# Tuning a minibinder against Acinetobacter SecB

The target is the preprotein translocase subunit SecB from Acinetobacter, a chaperone that keeps proteins unfolded for export. The site is a β-strand flanked by a helix and loops.

Target sequence: MSVKLLDHKVMRSLVIFNSDLMDFFSKVKTVEDLPLNHEIIQPTDSVDGIYFVHYQFKHEPKLLEDNDEVKELAVIDMFFRFEVIDEEEVEQKLNNCIPSICYPYMRSFLNTLFANSGVEPVYLPLWFYKDS

Starting 71-residue minibinder: MTEKEIVKLIKKVAKKSKKKNGKKPSYVFSYDEEYGFIYLRFIDPDTGINLHQYFSKELAEELEKFLEELQ

This is the structural model for those sequences.
């Protein structure tokens, strides 16, 4: 494999456990229903072949400027550190790692987070390679 | 959300929670020597907020002072 995951870290986990958030998750059928984003980062002091992926789950339908009540919110920021051994087509190689590597960590984190919060566990969908 | 917006949220939540039926927010600030940031864990049972985040020193100190004075 030309890409190796070295480690990961959750830099932010902000969730408001309420019925509105649970209703959102009850409607999730596939990974594409999830509000997941990523950004590939090479730090200014980077070592050759070392890249970061900022992987974010962001469910934020209303800003927190509502003075009366905070609505449903779930924002998870994960940072994954990768080594790309052959630096040809780095973006494509890392993008292929998003569903196969990054998503399973996010899924596991969210499932555990809900289980520990006193709400019913949320079973997020698995992602499978089907066409690649 | 920015760090400032999250600080604003925590302040609002902590203020509102002060008079609840003994369900007060719990929080821990700790210094992360590896990154030089201040890590916050803030949990409020009444609103369901569960926050784990690294903050800049300035914002973390502001928030810690506010929460301590609110006790």
């Amino acid at each position: 494999m030309s890409v190796k995951l070295l480690d990961h870290k959750v830099m932010r986990s902000l969730v408001i456990f309420n019925s509105d958030l649970m209703d959102f998750f009850s409607k999730v059928k596939t990974v594409e229903d999830l509000p997941l984003n990523h950004e590939i980062i090479q730090p200014t002091d980077s070592v050759d072949g070392i890249y970061f992926v900022h992987y974010q789950f962001k469910h934020e339908p209303k800003l927190l400027e509502d003075n009366d009540e905070v609505k449903e919110l779930a924002v998870i920021d994960m940072f994954f550190r990768f080594e790309v051994i052959d630096e040809e087509e780095v973006e494509q190689k890392l993008n292929n790692c998003i569903p196969s590597i990054c998503y399973p960590y996010m899924r596991s984190f969210l499932n555990t987070l809900f289980a520990n919060s006193g709400v019913e566990p949320v079973y997020l969908p698995l992602w499978f390679y089907k066409d690649s | 959300m920015t760090e400032k917006e999250i600080v604003k949220l925590i302040k609002k939540v902590a203020k509102k929670s002060k008079k609840k039926n003994g369900k007060k927010p719990s929080y821990v600030f700790s210094y992360d020597e590896e990154y030089g940031f201040i890590y916050l864990r803030f949990i409020d049972p009444d609103t369901g907020i569960n926050l784990h985040q690294y903050f800049s020193k300035e914002l973390a100190e502001e928030l810690e002072k506010f929460l301590e004075e609110l006790q």

Initially, the binder's third strand (residues 48–54) pairs backbone to backbone with the target strand running from Met11 to Phe17, while its first helix reaches the target loop around Asn67. All structures here, and all verdicts on whether binding rises, falls or holds, are computed rather than measured.

1. Problem: Is the L9Y variant predicted to bind the target more strongly? Solution: No, it appears to bind more weakly. Leu9, in the binder's first helix, only grazes target Leu64 and Val70, yet with tyrosine the binder cannot be placed reliably. A bulky ring may not fit here.

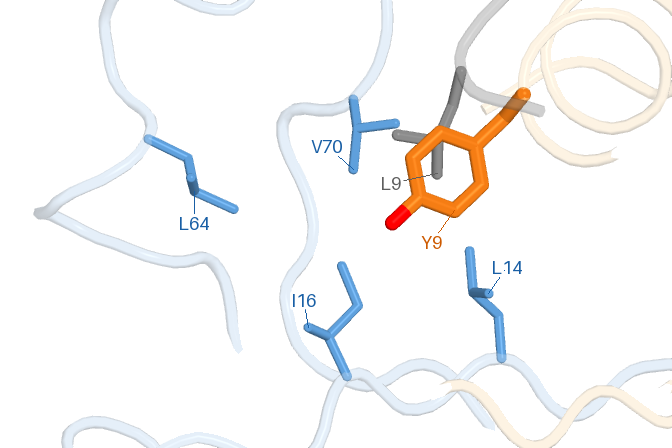
L9Y, with the old side chain gray, the new one orange, and target Leu14, Ile16, Leu64 and Val70 blue. In every panel, a dashed line is a polar contact in that particular model; the text follows the consensus of the predictions, so the two can differ.

2. Problem: Do L9F and N50E confer improved recognition of the target? Solution: No, predicted recognition worsens. Binder Asn50 pairs with the backbone of target Val15 and rests against Phe17, but the variant has no dependable binding mode. Either another ring at position 9 or a charge beside these nonpolar residues could be responsible.

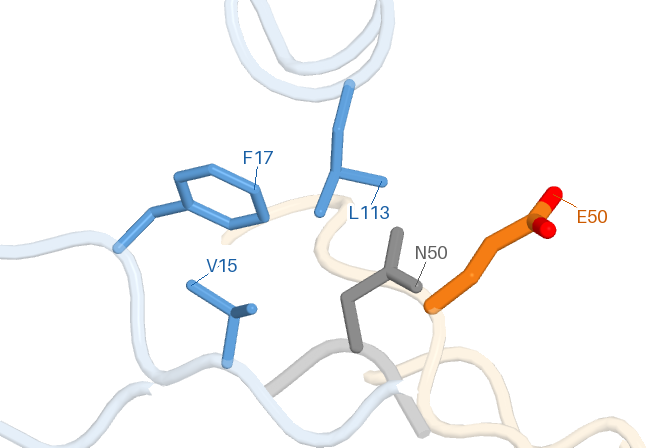
N50E, overlaid on the earlier pose, with target Val15, Phe17 and Leu113.

3. Problem: What is the expected binding outcome of M1L? Solution: Probably unchanged binding. The binder's first residue keeps its backbone hydrogen bond to target Arg12 and loses an apparently dispensable contact with Leu64. The starting design remains the current lead.

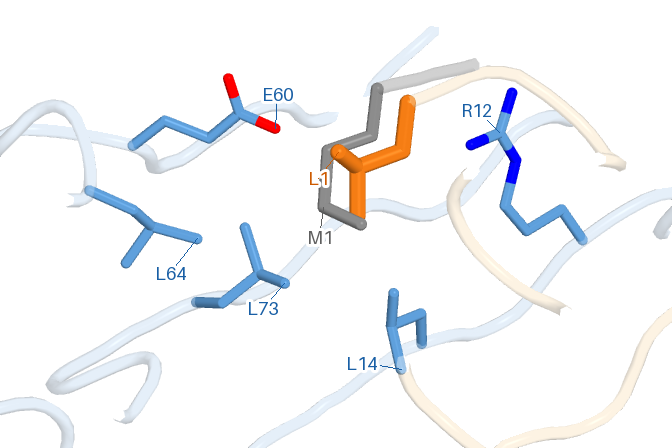
M1L with target Arg12, Leu14, Glu60, Leu64 and Leu73.

4. Problem: Are H52T and Q53Y bad news for binding? Solution: Yes, the prediction is bad news. Binder His52 pairs with the backbone of target Ser13, and binder Gln53 lies against target Arg12. Replacing both leaves the complex uncertain, so contacts cannot show which change is at fault.

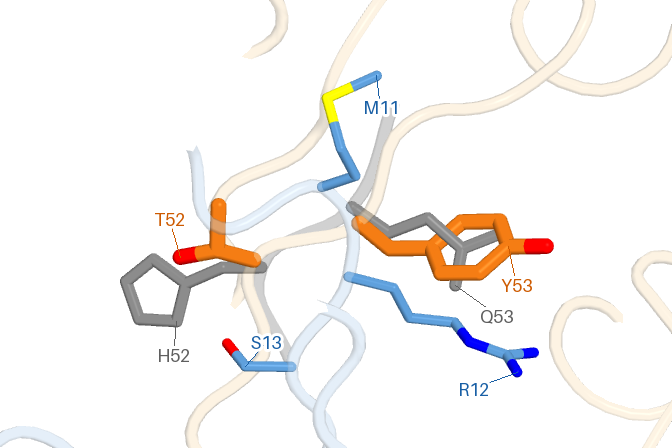
H52T and Q53Y with target Met11, Arg12 and Ser13.

5. Problem: Is binding to the target enhanced by E3D? Solution: Yes, predicted binding is enhanced. Glu3, in the binder's first helix, has no lasting partner, whereas Asp3 forms a salt bridge with target Arg12. The shorter side chain may position the same charge better. Binder Met1 also gains a backbone hydrogen bond to target Glu60. E3D joins the current lead.

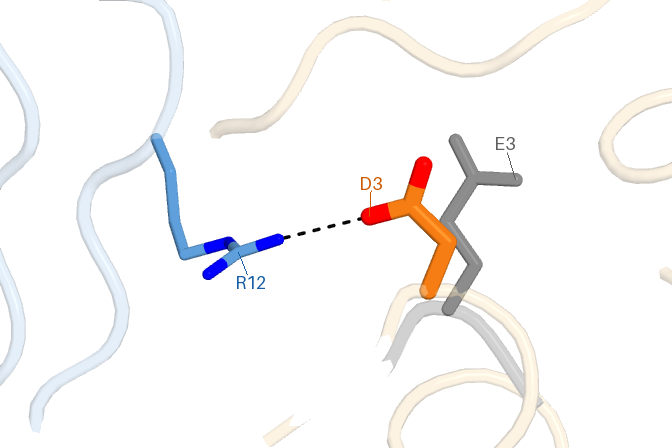
E3D with target Arg12.

6. Problem: What would you expect G48Y and N50M to do to the strength of binding? Solution: Probably strengthen it. Both binder positions keep their strand pairing. Where glycine offers no side chain, Tyr48 covers target Val15, Phe17, Leu113 and Ser117, plausibly burying a largely nonpolar patch between strand and helix. Binder Leu9 and Val13 also settle against target Ile16, although the binder loses Asp3's salt bridge and Met1's hydrogen bonds. Both changes carry forward and share the credit.

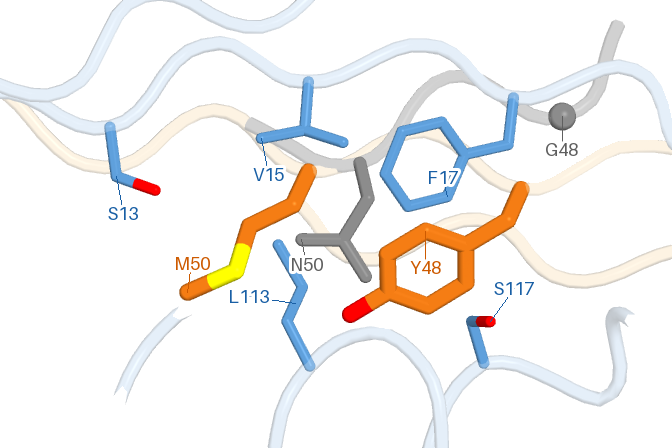
G48Y and N50M with target Ser13, Val15, Phe17, Leu113 and Ser117.

7. Problem: Is the variant with I43K and H52E predicted to bind more strongly? Solution: Yes, it appears to. On the binder's second strand, Ile43 makes no consistent contact, but the longer, polar Lys43 hydrogen-bonds to the backbone of target Asn116. Binder Glu52 retains the backbone pairing with target Ser13, which binder Met50 now touches too. Neither change is tested alone, and both enter the current lead.

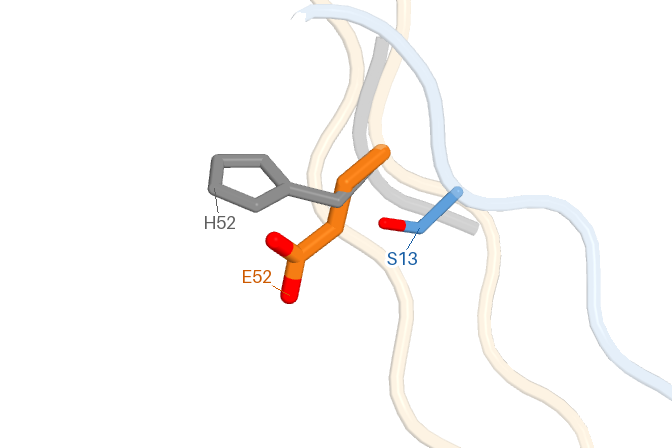
H52E with target Ser13.

8. Problem: Does K16N confer improved recognition of the target? Solution: No, predicted recognition is essentially unaffected. Lys16, in the binder's first helix, forms a salt bridge with target Glu69 that asparagine gives up. Such bridges often add little when water competes for the charges, which may apply here. Lys16 stays.

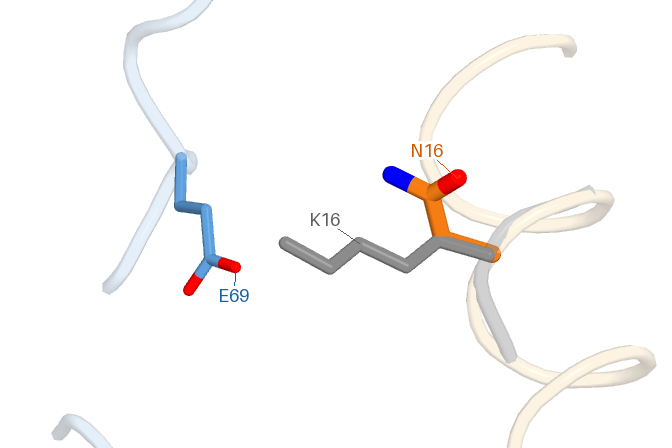
K16N with target Glu69.

9. Problem: What is the expected binding outcome of F37L and Y48I? Solution: Probably greatly diminished binding. Binder Ile48 holds on to target Phe17 but loses Val15, Leu113 and Ser117, and the binder's links to target Ser19, Asp20 and Asn116 break. Binder Phe37 merely brushes target Met11, so the missing tyrosine seems the likelier cause, though F37L may contribute.

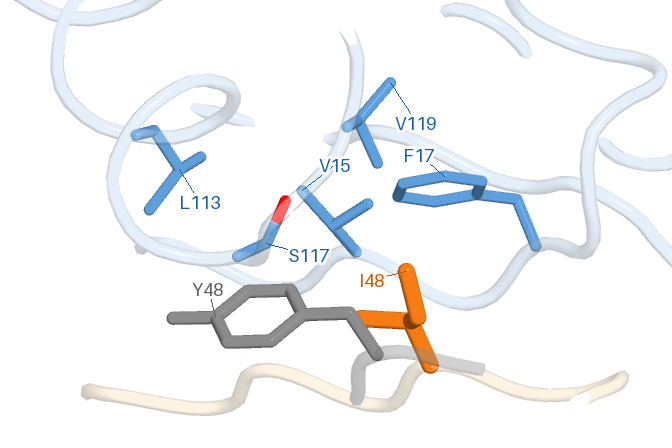
Y48I with target Val15, Phe17, Leu113, Ser117 and Val119.

10. Problem: Are Y48G and M50I bad news for binding? Solution: Yes, very bad news, by prediction. Binder Tyr48 and Met50 jointly cover target Val15 and Leu113, and without them no convincing complex emerges. Removing the ring and swapping a flexible chain for a branched one probably uncovers this patch.

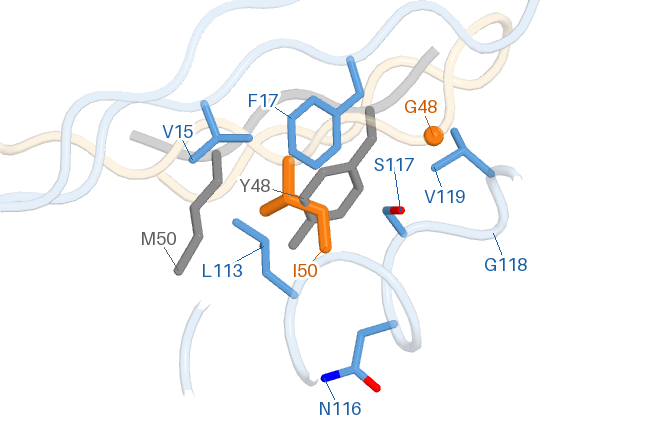
Y48G and M50I, overlaid on the earlier pose, with target Val15, Phe17, Leu113 and Ser117.

11. Problem: Is binding enhanced by P45G and Y48V? Solution: No, modelled binding is sharply diminished. Of tyrosine's target partners, binder Val48 keeps only Phe17, and loop residue 45 loses its faint touch on target Ser19. Links to target Asp20, Asp68 and Asn116 also disappear. Glycine may loosen the binder's loop while valine underfills the patch.

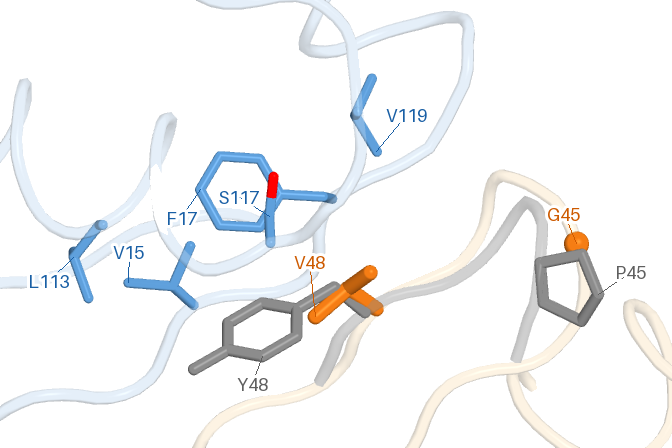
Y48V and P45G with target Val15, Phe17, Leu113 and Ser117.

12. Problem: What would you expect Y48V alone to do to the strength of binding? Solution: Probably weaken it. Binder Val48 contacts target Phe17, Ser117 and Val119 but misses Val15 and Leu113, and binder Lys43 loses its hydrogen bond. This round isolates the value of tyrosine, and its milder setback suggests that P45G adds harm in the previous round.

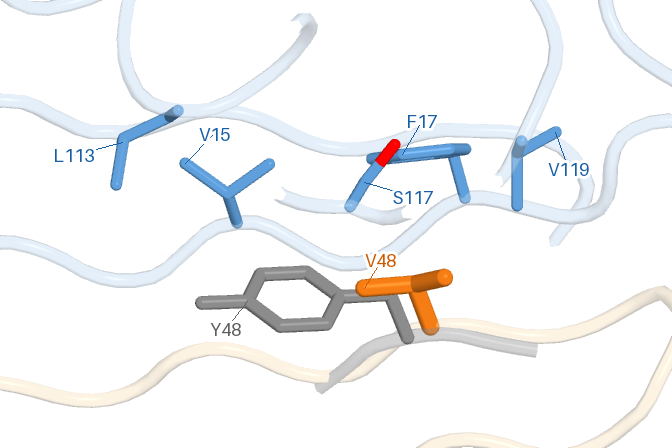
Y48V with target Val15, Phe17, Leu113, Ser117 and Val119.

13. Problem: Is the variant with I6M and D46E predicted to bind more strongly? Solution: No, it appears to bind far more weakly. In the current lead, helix residue Ile6 leans on target Leu14, and loop residue Asp46 hydrogen-bonds with target Ser19. The variant's placement is unreliable. Methionine may fit less well, or the longer glutamate may increase repulsion from nearby target Asp20.

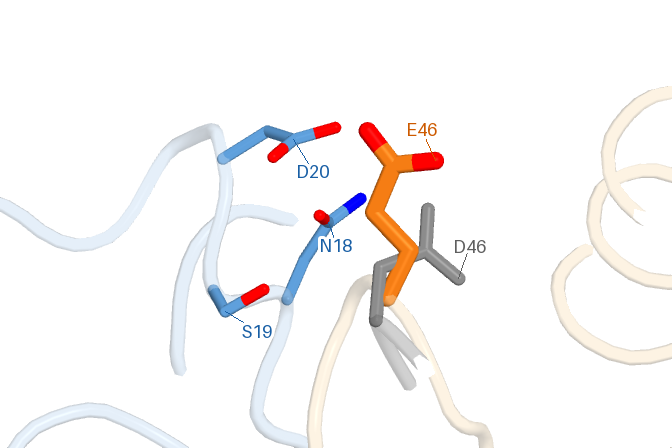
D46E, overlaid on the earlier pose, with target Asn18, Ser19 and Asp20.

14. Problem: Do K43L and Y48D confer improved recognition of the target? Solution: No, predicted recognition worsens greatly. Binder Leu43 lacks the amine that bonds to target Asn116, and binder Asp48 offers a charge to the nonpolar patch that tyrosine covers. Either could explain why no trustworthy arrangement is found.

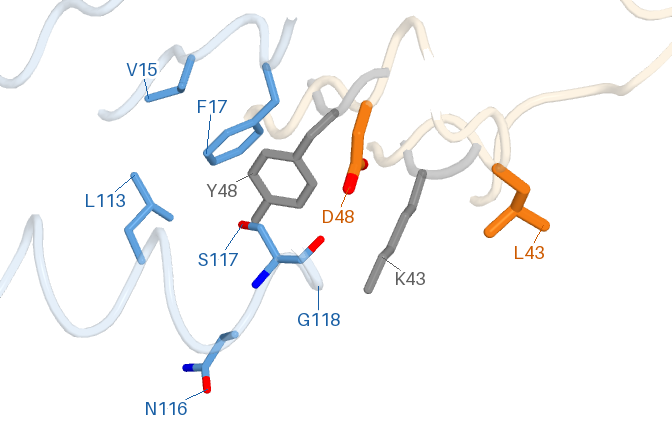
Y48D and K43L with target Val15, Phe17, Leu113 and Asn116.

15. Problem: What is the expected binding outcome of M1A and Y48R? Solution: Probably much weaker binding. Binder Ala1 gains a backbone hydrogen bond to target Arg12, but binder Arg48 retains only target Phe17. The binder shifts, gaining contacts through its Tyr54 while its Leu9 and Val13 leave target Ile16. A long, charged side chain seems a poor substitute for the ring.

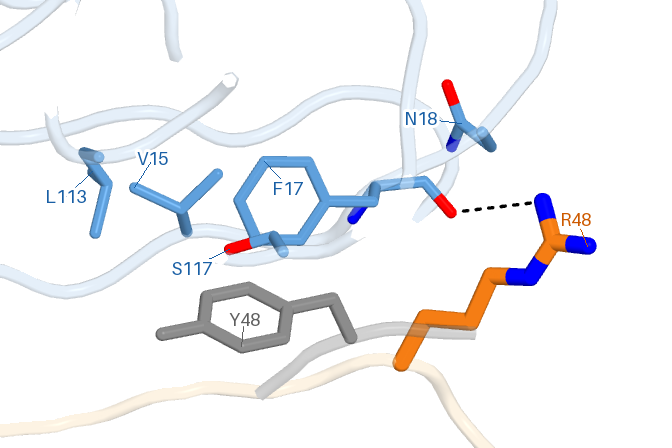
Y48R with target Val15, Phe17, Asn18, Leu113 and Ser117.

16. Problem: Are K12Q and I49R bad news for binding? Solution: Yes, the computed result is very bad news. Binder Lys12 hydrogen-bonds to the backbone of target Asp66 and Asp68, while binder Ile49 sits against target Ile16. The variant finds no clear binding position, perhaps because glutamine holds the acidic loop less well or arginine brings charge into a nonpolar contact.

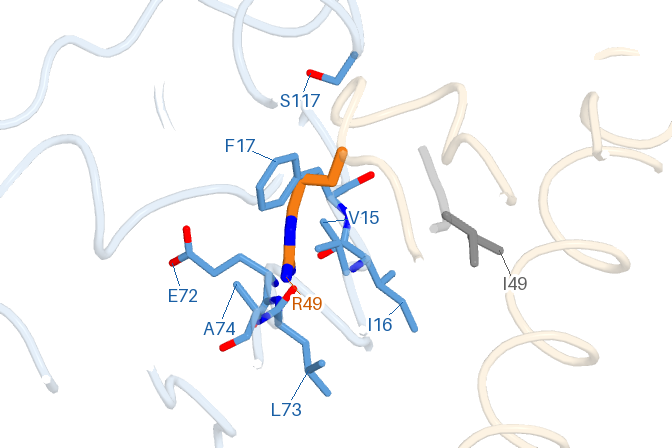
I49R, overlaid on the earlier pose, with target Val15, Ile16, Phe17 and Leu73.

17. Problem: Is binding enhanced by K12H and Q53I? Solution: No, predicted binding is greatly diminished. The complex cannot be modelled with confidence. Binder His12 may be too short to reach the target's acidic loop, and binder Ile53 cannot reproduce glutamine's side-chain hydrogen bond to target Arg12. Their effects cannot be separated.

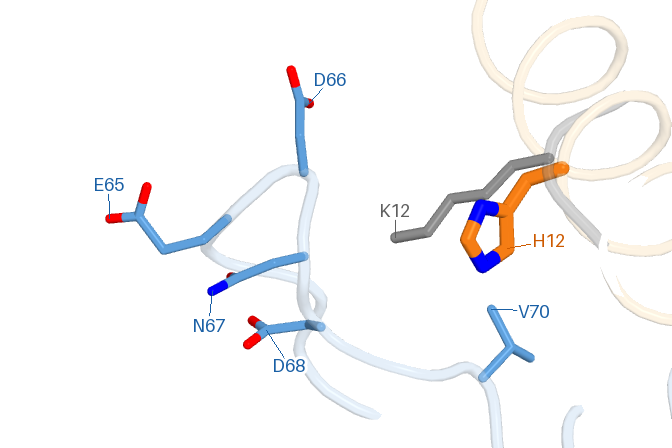
K12H, overlaid on the earlier pose, with target Glu65, Asp66, Asn67, Asp68 and Val70.

The best design comes from round 7 and carries E3D, I43K, G48Y, N50M and H52E. It has a confidently modelled interface and is predicted to bind far better than the starting design.

Final sequence: MTDKEIVKLIKKVAKKSKKKNGKKPSYVFSYDEEYGFIYLRFKDPDTYIMLEQYFSKELAEELEKFLEELQ

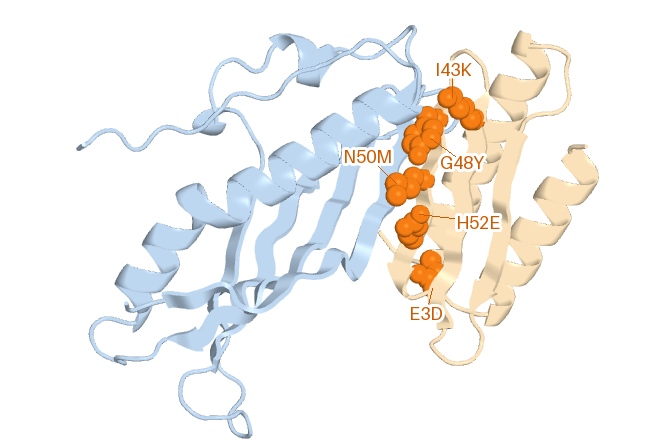
The final complex, with the target pale blue, the binder pale orange and the changed side chains as orange spheres.

So what does SecB want from a binder? The predictions favor a strand that pairs with target Ser13, Val15 and Phe17, with binder Tyr48 and Met50 covering the patch around target Val15 and Leu113. Tyrosine at 48 has the clearest support, since every variant that replaces it fares worse. Nonpolar binder residues Ile6, Leu9, Val13, Ile49 and Leu51 cover target Leu14 and Ile16.

Around this core, the favored design uses Lys12 and Lys43 to reach the target's backbone, Asp46 to pair with target Ser19, and Gln53 to bond with target Arg12, though none of these binder positions is tested alone. Binder positions 1 and 16 look more forgiving. The predictions argue against aromatic rings at binder position 9 and small, branched or charged residues at 48. From paired changes only, they also suggest avoiding charges at 49 and 50 and glycine at 45.